# Exploring replacements in an antibody Fv against a Chryseobacterium sorting domain protein

The target was a secretion system C-terminal sorting domain-containing protein from the Chryseobacterium group, and the sequence used may represent just one of its domains.

Target sequence: MAVSDVNKVSFKYYPNPVKDILTLSSSEKVNSISIYNVAGQLIKSNKDANTIDMSTLSTGIYLIKTNIGSEIQTFKVIKK

The binder was an antibody Fv, with heavy chain (HC) and light chain (LC) variable domains.

Starting sequences: VH: QVQLVQSGAEVKKPGASVKVSCKASGYTFTDHAINWVRQAPGQGLEWMGLILSVFDFTNYAQKLQGRVTMTTDTSTSTAYMELRSLRSDDTAVYYCARQDKGGYFDYWGQGTLVTVSS VL: DIQMTQSPSSLSASVGDRVTITCKASQNIGYNLGWYQQKPGKAPKRLIYSASTLDSGVPSRFSGSGSGTEFTLTISNLQPEDFATYYCQQVASLPWTFGQGTKLEIK

Modelled complex:
Amino acid sequence: MAVSDVNKVSFKYYPNPVKDILTLSSSEKVNSISIYNVAGQLIKSNKDANTIDMSTLSTGIYLIKTNIGSEIQTFKVIKK
Amino acid sequence: QVQLVQSGAEVKKPGASVKVSCKASGYTFTDHAINWVRQAPGQGLEWMGLILSVFDFTNYAQKLQGRVTMTTDTSTSTAYMELRSLRSDDTAVYYCARQDKGGYFDYWGQGTLVTVSS
Amino acid sequence: DIQMTQSPSSLSASVGDRVTITCKASQNIGYNLGWYQQKPGKAPKRLIYSASTLDSGVPSRFSGSGSGTEFTLTISNLQPEDFATYYCQQVASLPWTFGQGTKLEIK
Repeated sequence: MAVSDVNKVSFKYYPNPVKDILTLSSSEKVNSISIYNVAGQLIKSNKDANTIDMSTLSTGIYLIKTNIGSEIQTFKVIKK
Repeated sequence: QVQLVQSGAEVKKPGASVKVSCKASGYTFTDHAINWVRQAPGQGLEWMGLILSVFDFTNYAQKLQGRVTMTTDTSTSTAYMELRSLRSDDTAVYYCARQDKGGYFDYWGQGTLVTVSS
Repeated sequence: DIQMTQSPSSLSASVGDRVTITCKASQNIGYNLGWYQQKPGKAPKRLIYSASTLDSGVPSRFSGSGSGTEFTLTISNLQPEDFATYYCQQVASLPWTFGQGTKLEIK
């Protein structure tokens, strides 16, 4: 489980590596989750959910942009 | 209004380095990758690489790996491309371009001529 | 890497003509193709994305078609301002690659 930088809204995301479902955990509302590939293309996004299904994505590194509370947070995950 | 403004023309000797700047305005800088593309005189477009500033992530064309570094300063909404160990065949116009969500380049800088000559 | 091959490399045409420029990909890229126009001394300008979608402000005499491995840019009712070099670009996978360009000269 990875944790965010101390200068931002605290949250956790798991599992990493992820096979199927990426889950975000925070005391603030998760307003959106967007998955980008390493080319900067938007692959998938959702709204008003703290999970996102990655089961159909190819193995590799993905870049996650999420809106939690009033803040934009970013992190990397490994899809297995 | 989206605008990308690049630094001015440069003349360099072989073996030197050049760093070209690209100042973005009119959009949220961290929402888009910046790509660098060069064009030798009379030639086509050659992709050099991209930087995703919000993720601190770069991807470089293989032939330039080891010679190129792409960075950003998000406080000034500026992207930089540094090319080292310059050779005469690096003479080109260097463009920065904003990438849309699909991967296409919707806005381009005006170009920066870099001339490498003895 | 995905290679993009444009043809012809150059052509001459008259005002009012209809011209067609072809772009072939070395593997299936779906609809992941863009077209750019570059006038002398200027940066490229996007004309078409997703193979056939015209960018805002692009005249309707420009059209794109194709999918998979073969794509065309068609310019109908050619105007003097259409003198330029045209490039295709694939955005299916990194590295992004361009065709070699097609120089369109107006007679």

The site on the target combined a loop, running from Val38 through Ala39, Gly40 and Gln41 to Leu42, with the strand residues Tyr36, Asn37, Leu63, Ile64, Lys65, Thr74 and Lys76. At the start, CDR-H2 lay against the strands and part of the loop, CDR-H3 and CDR-L3 met the loop, and CDR-H1 supplied a salt bridge.

All structures and effects described here were computed from models of the binding interface, and none was measured. Residues are numbered sequentially along each chain rather than by an antibody convention. Each design was built on, and compared with, the best one so far, called the incumbent.

## Design 1: HC D31Y/L50D

HC Asp31 in CDR-H1 formed a salt bridge with target Lys65, while HC Leu50 in CDR-H2 rested against target Ala39. Replacing them with tyrosine and aspartate was expected to reduce affinity greatly, and the starting Fv remained the incumbent.

The complex could not be modelled with confidence. Tyrosine lacks the charge for a salt bridge, and aspartate is a poor partner for alanine's methyl group, so either replacement or both could have been responsible.

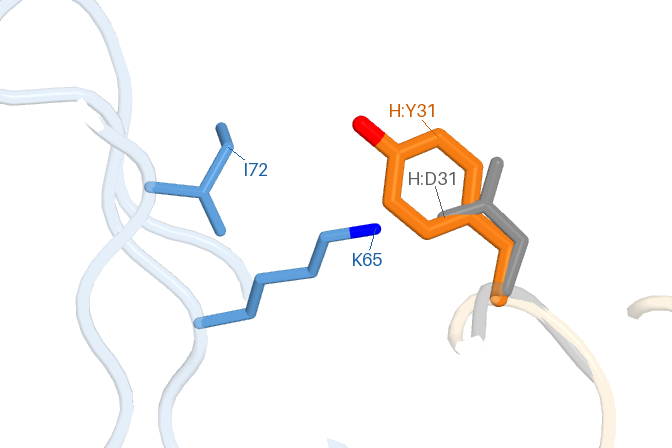
HC D31Y is overlaid on the incumbent's pose near target Lys65 and Ile72, with the old side chain gray, the new one orange and target residues blue. Here and below, any dashes link polar atoms that lie close in one sampled model; the discussion ignores those that don't recur across predictions.

## Design 2: HC L52E/F57Y

In CDR-H2, HC Leu52 lay against target Gly40, and HC Phe57 covered target Val38 and Leu63. With glutamate and tyrosine in their places, a steep drop in affinity was expected, so the pair was discarded.

No reliable binding arrangement emerged. Bringing a carboxylate and a hydroxyl to a largely nonpolar surface may have cost more in lost hydration than it returned, although their separate effects were unknown.

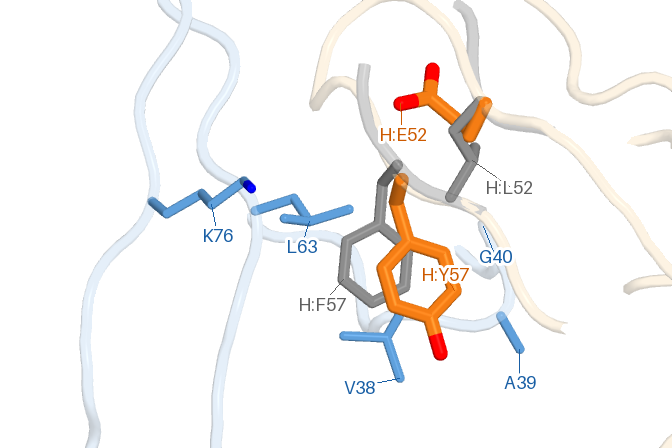
HC L52E/F57Y is overlaid on the incumbent's pose beside target Val38, Ala39, Gly40, Leu63 and Lys76.

## Design 3: LC L94R

LC Leu94 in CDR-L3 was one of several hydrophobic residues around target Ala39. Arginine here was expected to reduce affinity sharply, and leucine stayed.

The model gave no dependable placement for the Fv. A long, charged side chain was probably hard to accommodate beside a small methyl group that offered it no polar partner.

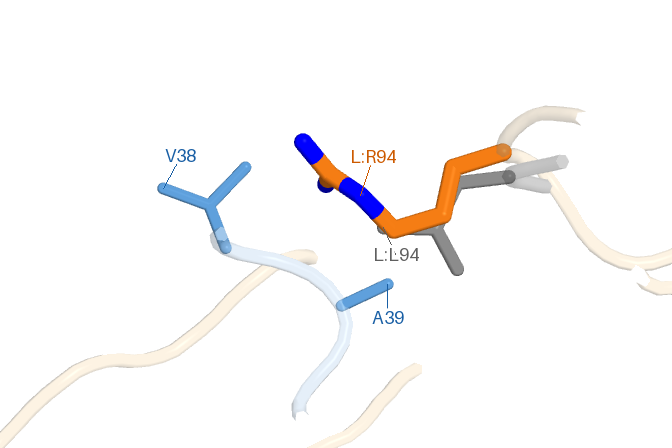
LC L94R is shown with target Val38 and Ala39.

## Design 4: HC F57D

This design exchanged HC Phe57, the ring against target Val38 and Leu63, for aspartate. Affinity was expected to fall a long way, leaving the incumbent unchanged.

How this variant would sit on the target was uncertain. Although target Lys76 was nearby, the short carboxylate presumably could not make up for the hydrophobic cover lost with the ring.

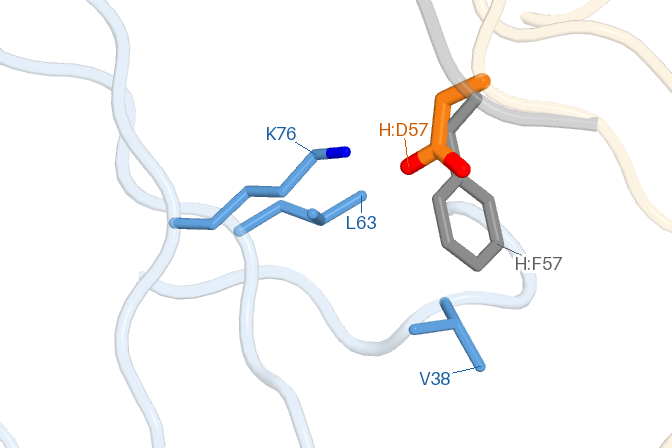
HC F57D is overlaid on the incumbent's pose near target Val38, Leu63 and Lys76.

## Design 5: HC F55Y

HC Phe55 in CDR-H2 nestled among target Tyr36, Leu63, Ile64 and Thr74. Tyrosine adds only a hydroxyl to that ring. The replacement was expected to reduce affinity severely and was dropped.

It yielded no trustworthy model of the complex. One plausible reading is that the ring fitted closely, leaving neither room nor a hydrogen-bonding partner for an extra oxygen.

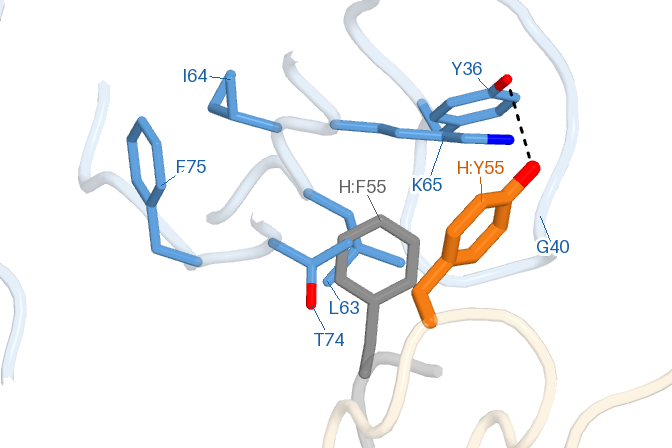
HC F55Y is shown among target Tyr36, Leu63, Ile64, Lys65 and Thr74.

## Design 6: HC F57L

Leucine took the place of HC Phe57 on target Val38 and Leu63. Affinity was expected to stay about the same, and the incumbent kept its place.

HC Leu57 touched target Val38 but no longer reached Leu63. Elsewhere, HC Gln99 gained a hydrogen bond to the backbone of target Gly40, while HC Leu50 lost touch with target Ala39. These shifts may have balanced out. Set beside aspartate, leucine suggested that nonpolar coverage mattered more here than aromaticity itself.

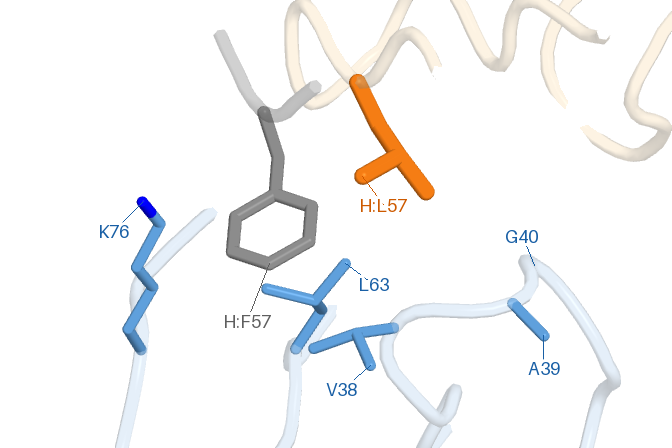
HC F57L is shown near target Val38, Leu63 and Lys76.

## Design 7: HC V54L/LC S93G

HC Val54 in CDR-H2 only grazed target Thr74, and LC Ser93 in CDR-L3 had no consistent contact with the target. Changing them to leucine and glycine was expected to enhance affinity, and this design became the incumbent.

HC Leu54 settled against target Lys65 and Thr74, whereas LC Gly93 remained out of steady contact. Leucine's longer reach could have let it use the nonpolar parts of those two side chains. Glycine might also have altered how CDR-L3 bent, however, and neither replacement was tested alone.

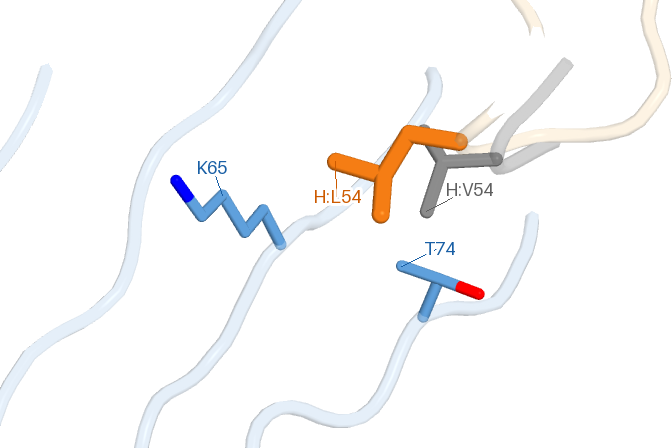
HC V54L is shown with target Lys65 and Thr74.

## Design 8: HC L52Q

HC Leu52, which leaned on target Gly40, was replaced with glutamine. This was expected to reduce affinity, so leucine was retained.

HC Gln52 made no lasting contact with the target, and HC Phe57 also came away from target Leu63. Glycine leaves its backbone exposed for close packing, and a polar amide probably covered that surface less well and gave the neighbouring ring less support.

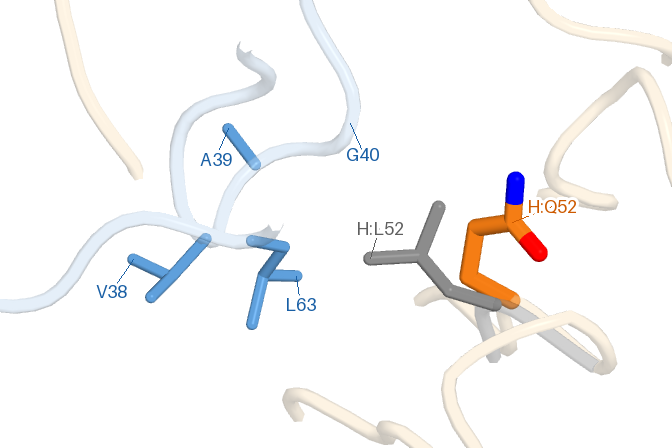
HC L52Q is shown near target Val38, Ala39, Gly40 and Leu63.

## Design 9: HC G102K

HC Gly102 in CDR-H3 used its backbone to hydrogen-bond with target Gln41. Lysine at this position was expected to enhance affinity, and it joined the incumbent.

HC Lys102 kept the same backbone bond and added no new contact, so the contacts did not explain the gain. A side chain may have restricted the loop's flexibility, but that remained conjecture.

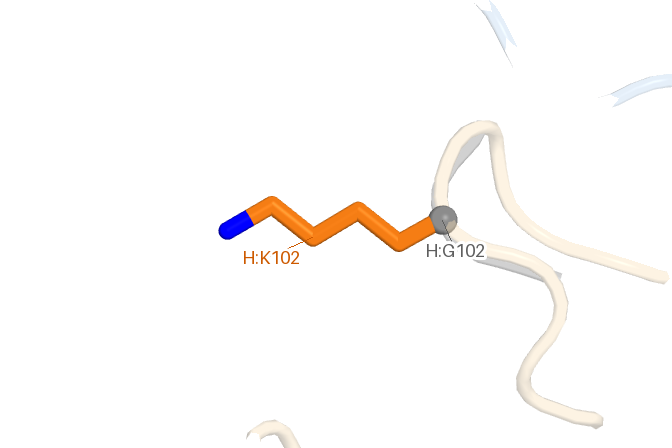
HC G102K is shown with no target residue close enough to be drawn.

## Design 10: HC L50P/F55Y

Proline replaced HC Leu50 beside target Ala39, and tyrosine replaced HC Phe55 among target Tyr36, Leu63, Ile64 and Thr74. A large reduction in affinity was expected, and neither was carried forward.

The binding geometry could not be predicted reliably. HC F55Y had done as badly alone on the starting Fv and may have been sufficient here. Proline can distort a backbone, but its own effect could not be separated.

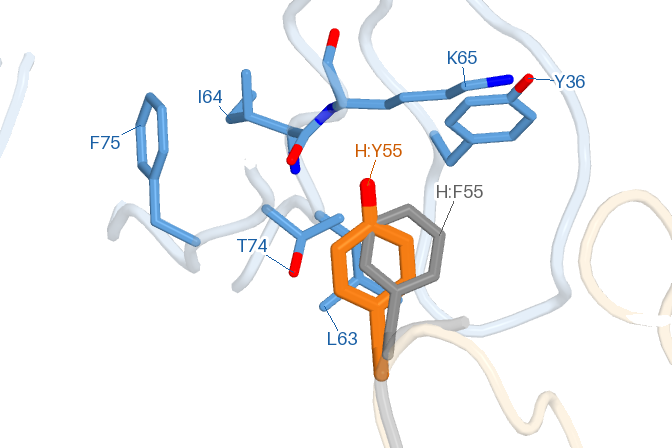
HC F55Y is overlaid on the incumbent's pose among target Tyr36, Leu63, Ile64, Lys65 and Thr74.

## Design 11: HC L52M

Methionine was substituted for HC Leu52 over target Gly40. Little change in affinity was expected, and the incumbent stood.

HC Met52 spread across target Val38, Ala39, Gly40 and Leu63. Its nonpolar character probably suited this patch better than glutamine's amide had. The wider contact brought no clear benefit, perhaps because a flexible side chain gives up more freedom on binding.

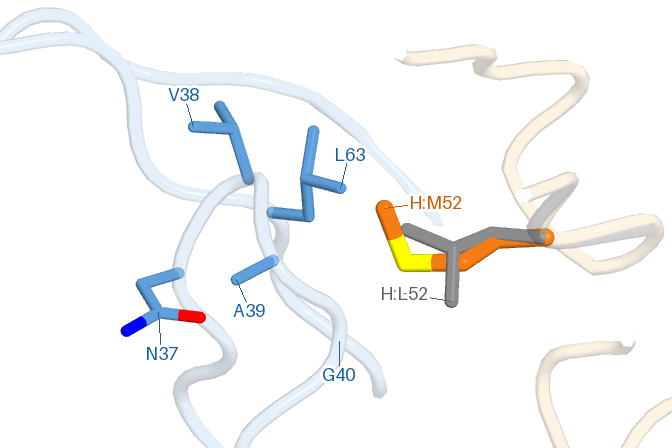
HC L52M is shown with target Val38, Ala39, Gly40 and Leu63.

## Design 12: HC F55L

Here leucine replaced the HC Phe55 ring that met target Tyr36, Leu63, Ile64 and Thr74. The design was expected to reduce affinity substantially and was set aside.

No convincing bound structure was obtained. Leucine is hydrophobic, but smaller and branched. Together with the tyrosine result, this suggested that the site needed phenylalanine's particular size and flat, nonpolar shape.

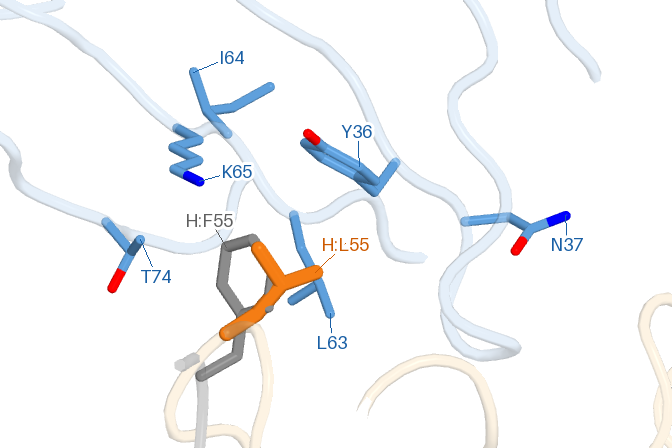
HC F55L is shown among target Tyr36, Leu63, Ile64, Lys65 and Thr74.

## Design 13: HC G103D

HC Gly103 in CDR-H3 made only glancing contact with target Gln41. Introducing aspartate was expected to reduce affinity, and glycine remained.

HC Asp103 packed against target Gln41 and hydrogen-bonded to it, while HC Leu52 gained contact with target Ala39. However, HC Leu50 lost its contact with that alanine, and HC Lys101 lost both its packing and its backbone-to-backbone hydrogen bond with target Leu42. Making room for the side chain seemed to have disturbed more valuable interactions than it created.

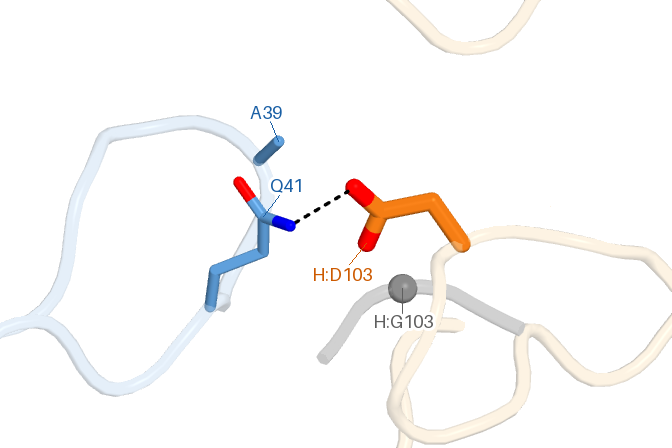
HC G103D is shown with target Ala39 and Gln41.

## Design 14: HC F57H

Histidine replaced HC Phe57 against target Val38 and Leu63. Affinity was expected to be enhanced, making this design the incumbent.

HC His57 preserved both packing contacts and added a hydrogen bond to target Lys76. An imidazole offers a flat face and a nitrogen that can accept a hydrogen bond, so it probably served both the nonpolar patch and its polar edge. Neither aspartate nor leucine combined those features.

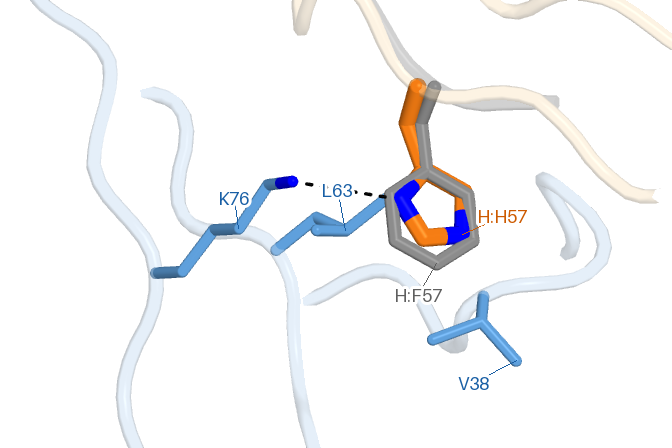
HC F57H is shown with target Val38, Leu63 and Lys76.

## Design 15: HC L52M

Methionine again replaced HC Leu52 on target Gly40, this time alongside HC His57. The expected affinity was essentially unchanged, so leucine was kept.

HC Met52 touched target Val38, Gly40 and Leu63, but HC His57 lost its hydrogen bond to target Lys76. The extra packing may have offset that loss, or the bond may have been only part of histidine's advantage.

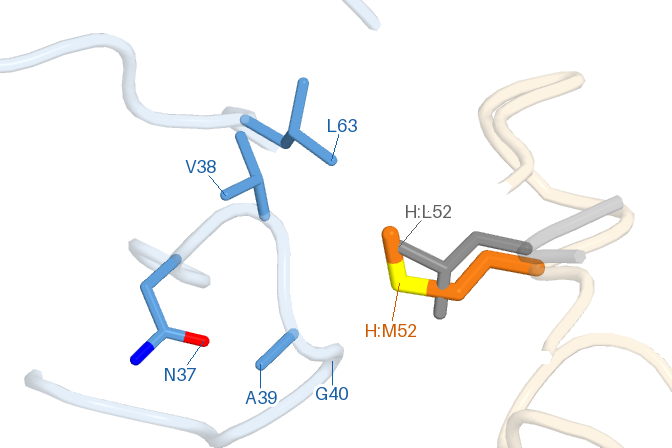
HC L52M is shown near target Asn37, Val38, Ala39, Gly40 and Leu63.

## The resulting Fv

The best design overall was design 14, carrying HC V54L/F57H/G102K and LC S93G. It was expected to enhance affinity greatly relative to the starting Fv, and its interface was modelled with confidence.

Final sequences: VH: QVQLVQSGAEVKKPGASVKVSCKASGYTFTDHAINWVRQAPGQGLEWMGLILSLFDHTNYAQKLQGRVTMTTDTSTSTAYMELRSLRSDDTAVYYCARQDKKGYFDYWGQGTLVTVSS VL: DIQMTQSPSSLSASVGDRVTITCKASQNIGYNLGWYQQKPGKAPKRLIYSASTLDSGVPSRFSGSGSGTEFTLTISNLQPEDFATYYCQQVAGLPWTFGQGTKLEIK

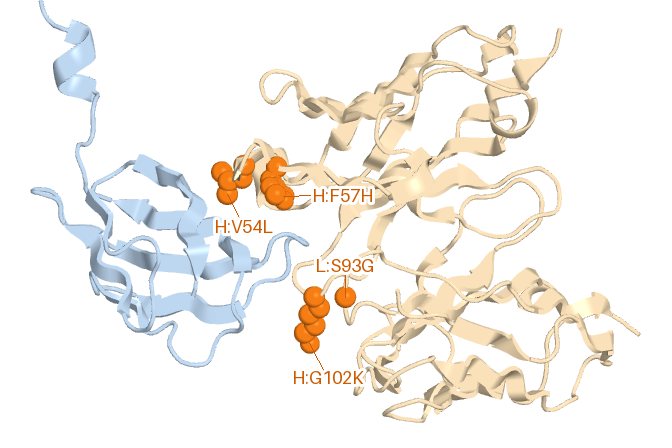
The whole final complex is shown with the target pale blue, the binder pale orange and the side chains that differ from the start as orange spheres.

## What the predictions favored for this target

On the target's strands, the predictions favored phenylalanine at HC position 55, against target Tyr36, Leu63, Ile64, Lys65 and Thr74. HC position 57 did best with histidine, which covered target Val38 and Leu63 while reaching Lys76. HC Asp31 and HC Leu54 both engaged target Lys65, although neither was tested in isolation.

Around target Ala39 and Gly40, the models favored nonpolar side chains, with leucine or methionine at HC position 52 and leucine at LC position 94. HC Leu50 and LC Trp96 completed that cover. Hydrogen bonds also held the loop: HC Asn59 and HC Gln99 bonded to the backbones of target Val38 and Ala39, the HC Lys101 backbone paired with that of target Leu42, and the backbones of HC Lys102 and LC Val91 met target Gln41. Lysine was preferred at HC position 102 for reasons that stayed unclear, and glycine at HC position 103.

The predictions argued against tyrosine or leucine at HC position 55, against charged or polar side chains that sacrificed hydrophobic packing, and against new contacts gained at the expense of the backbone pairing in CDR-H3.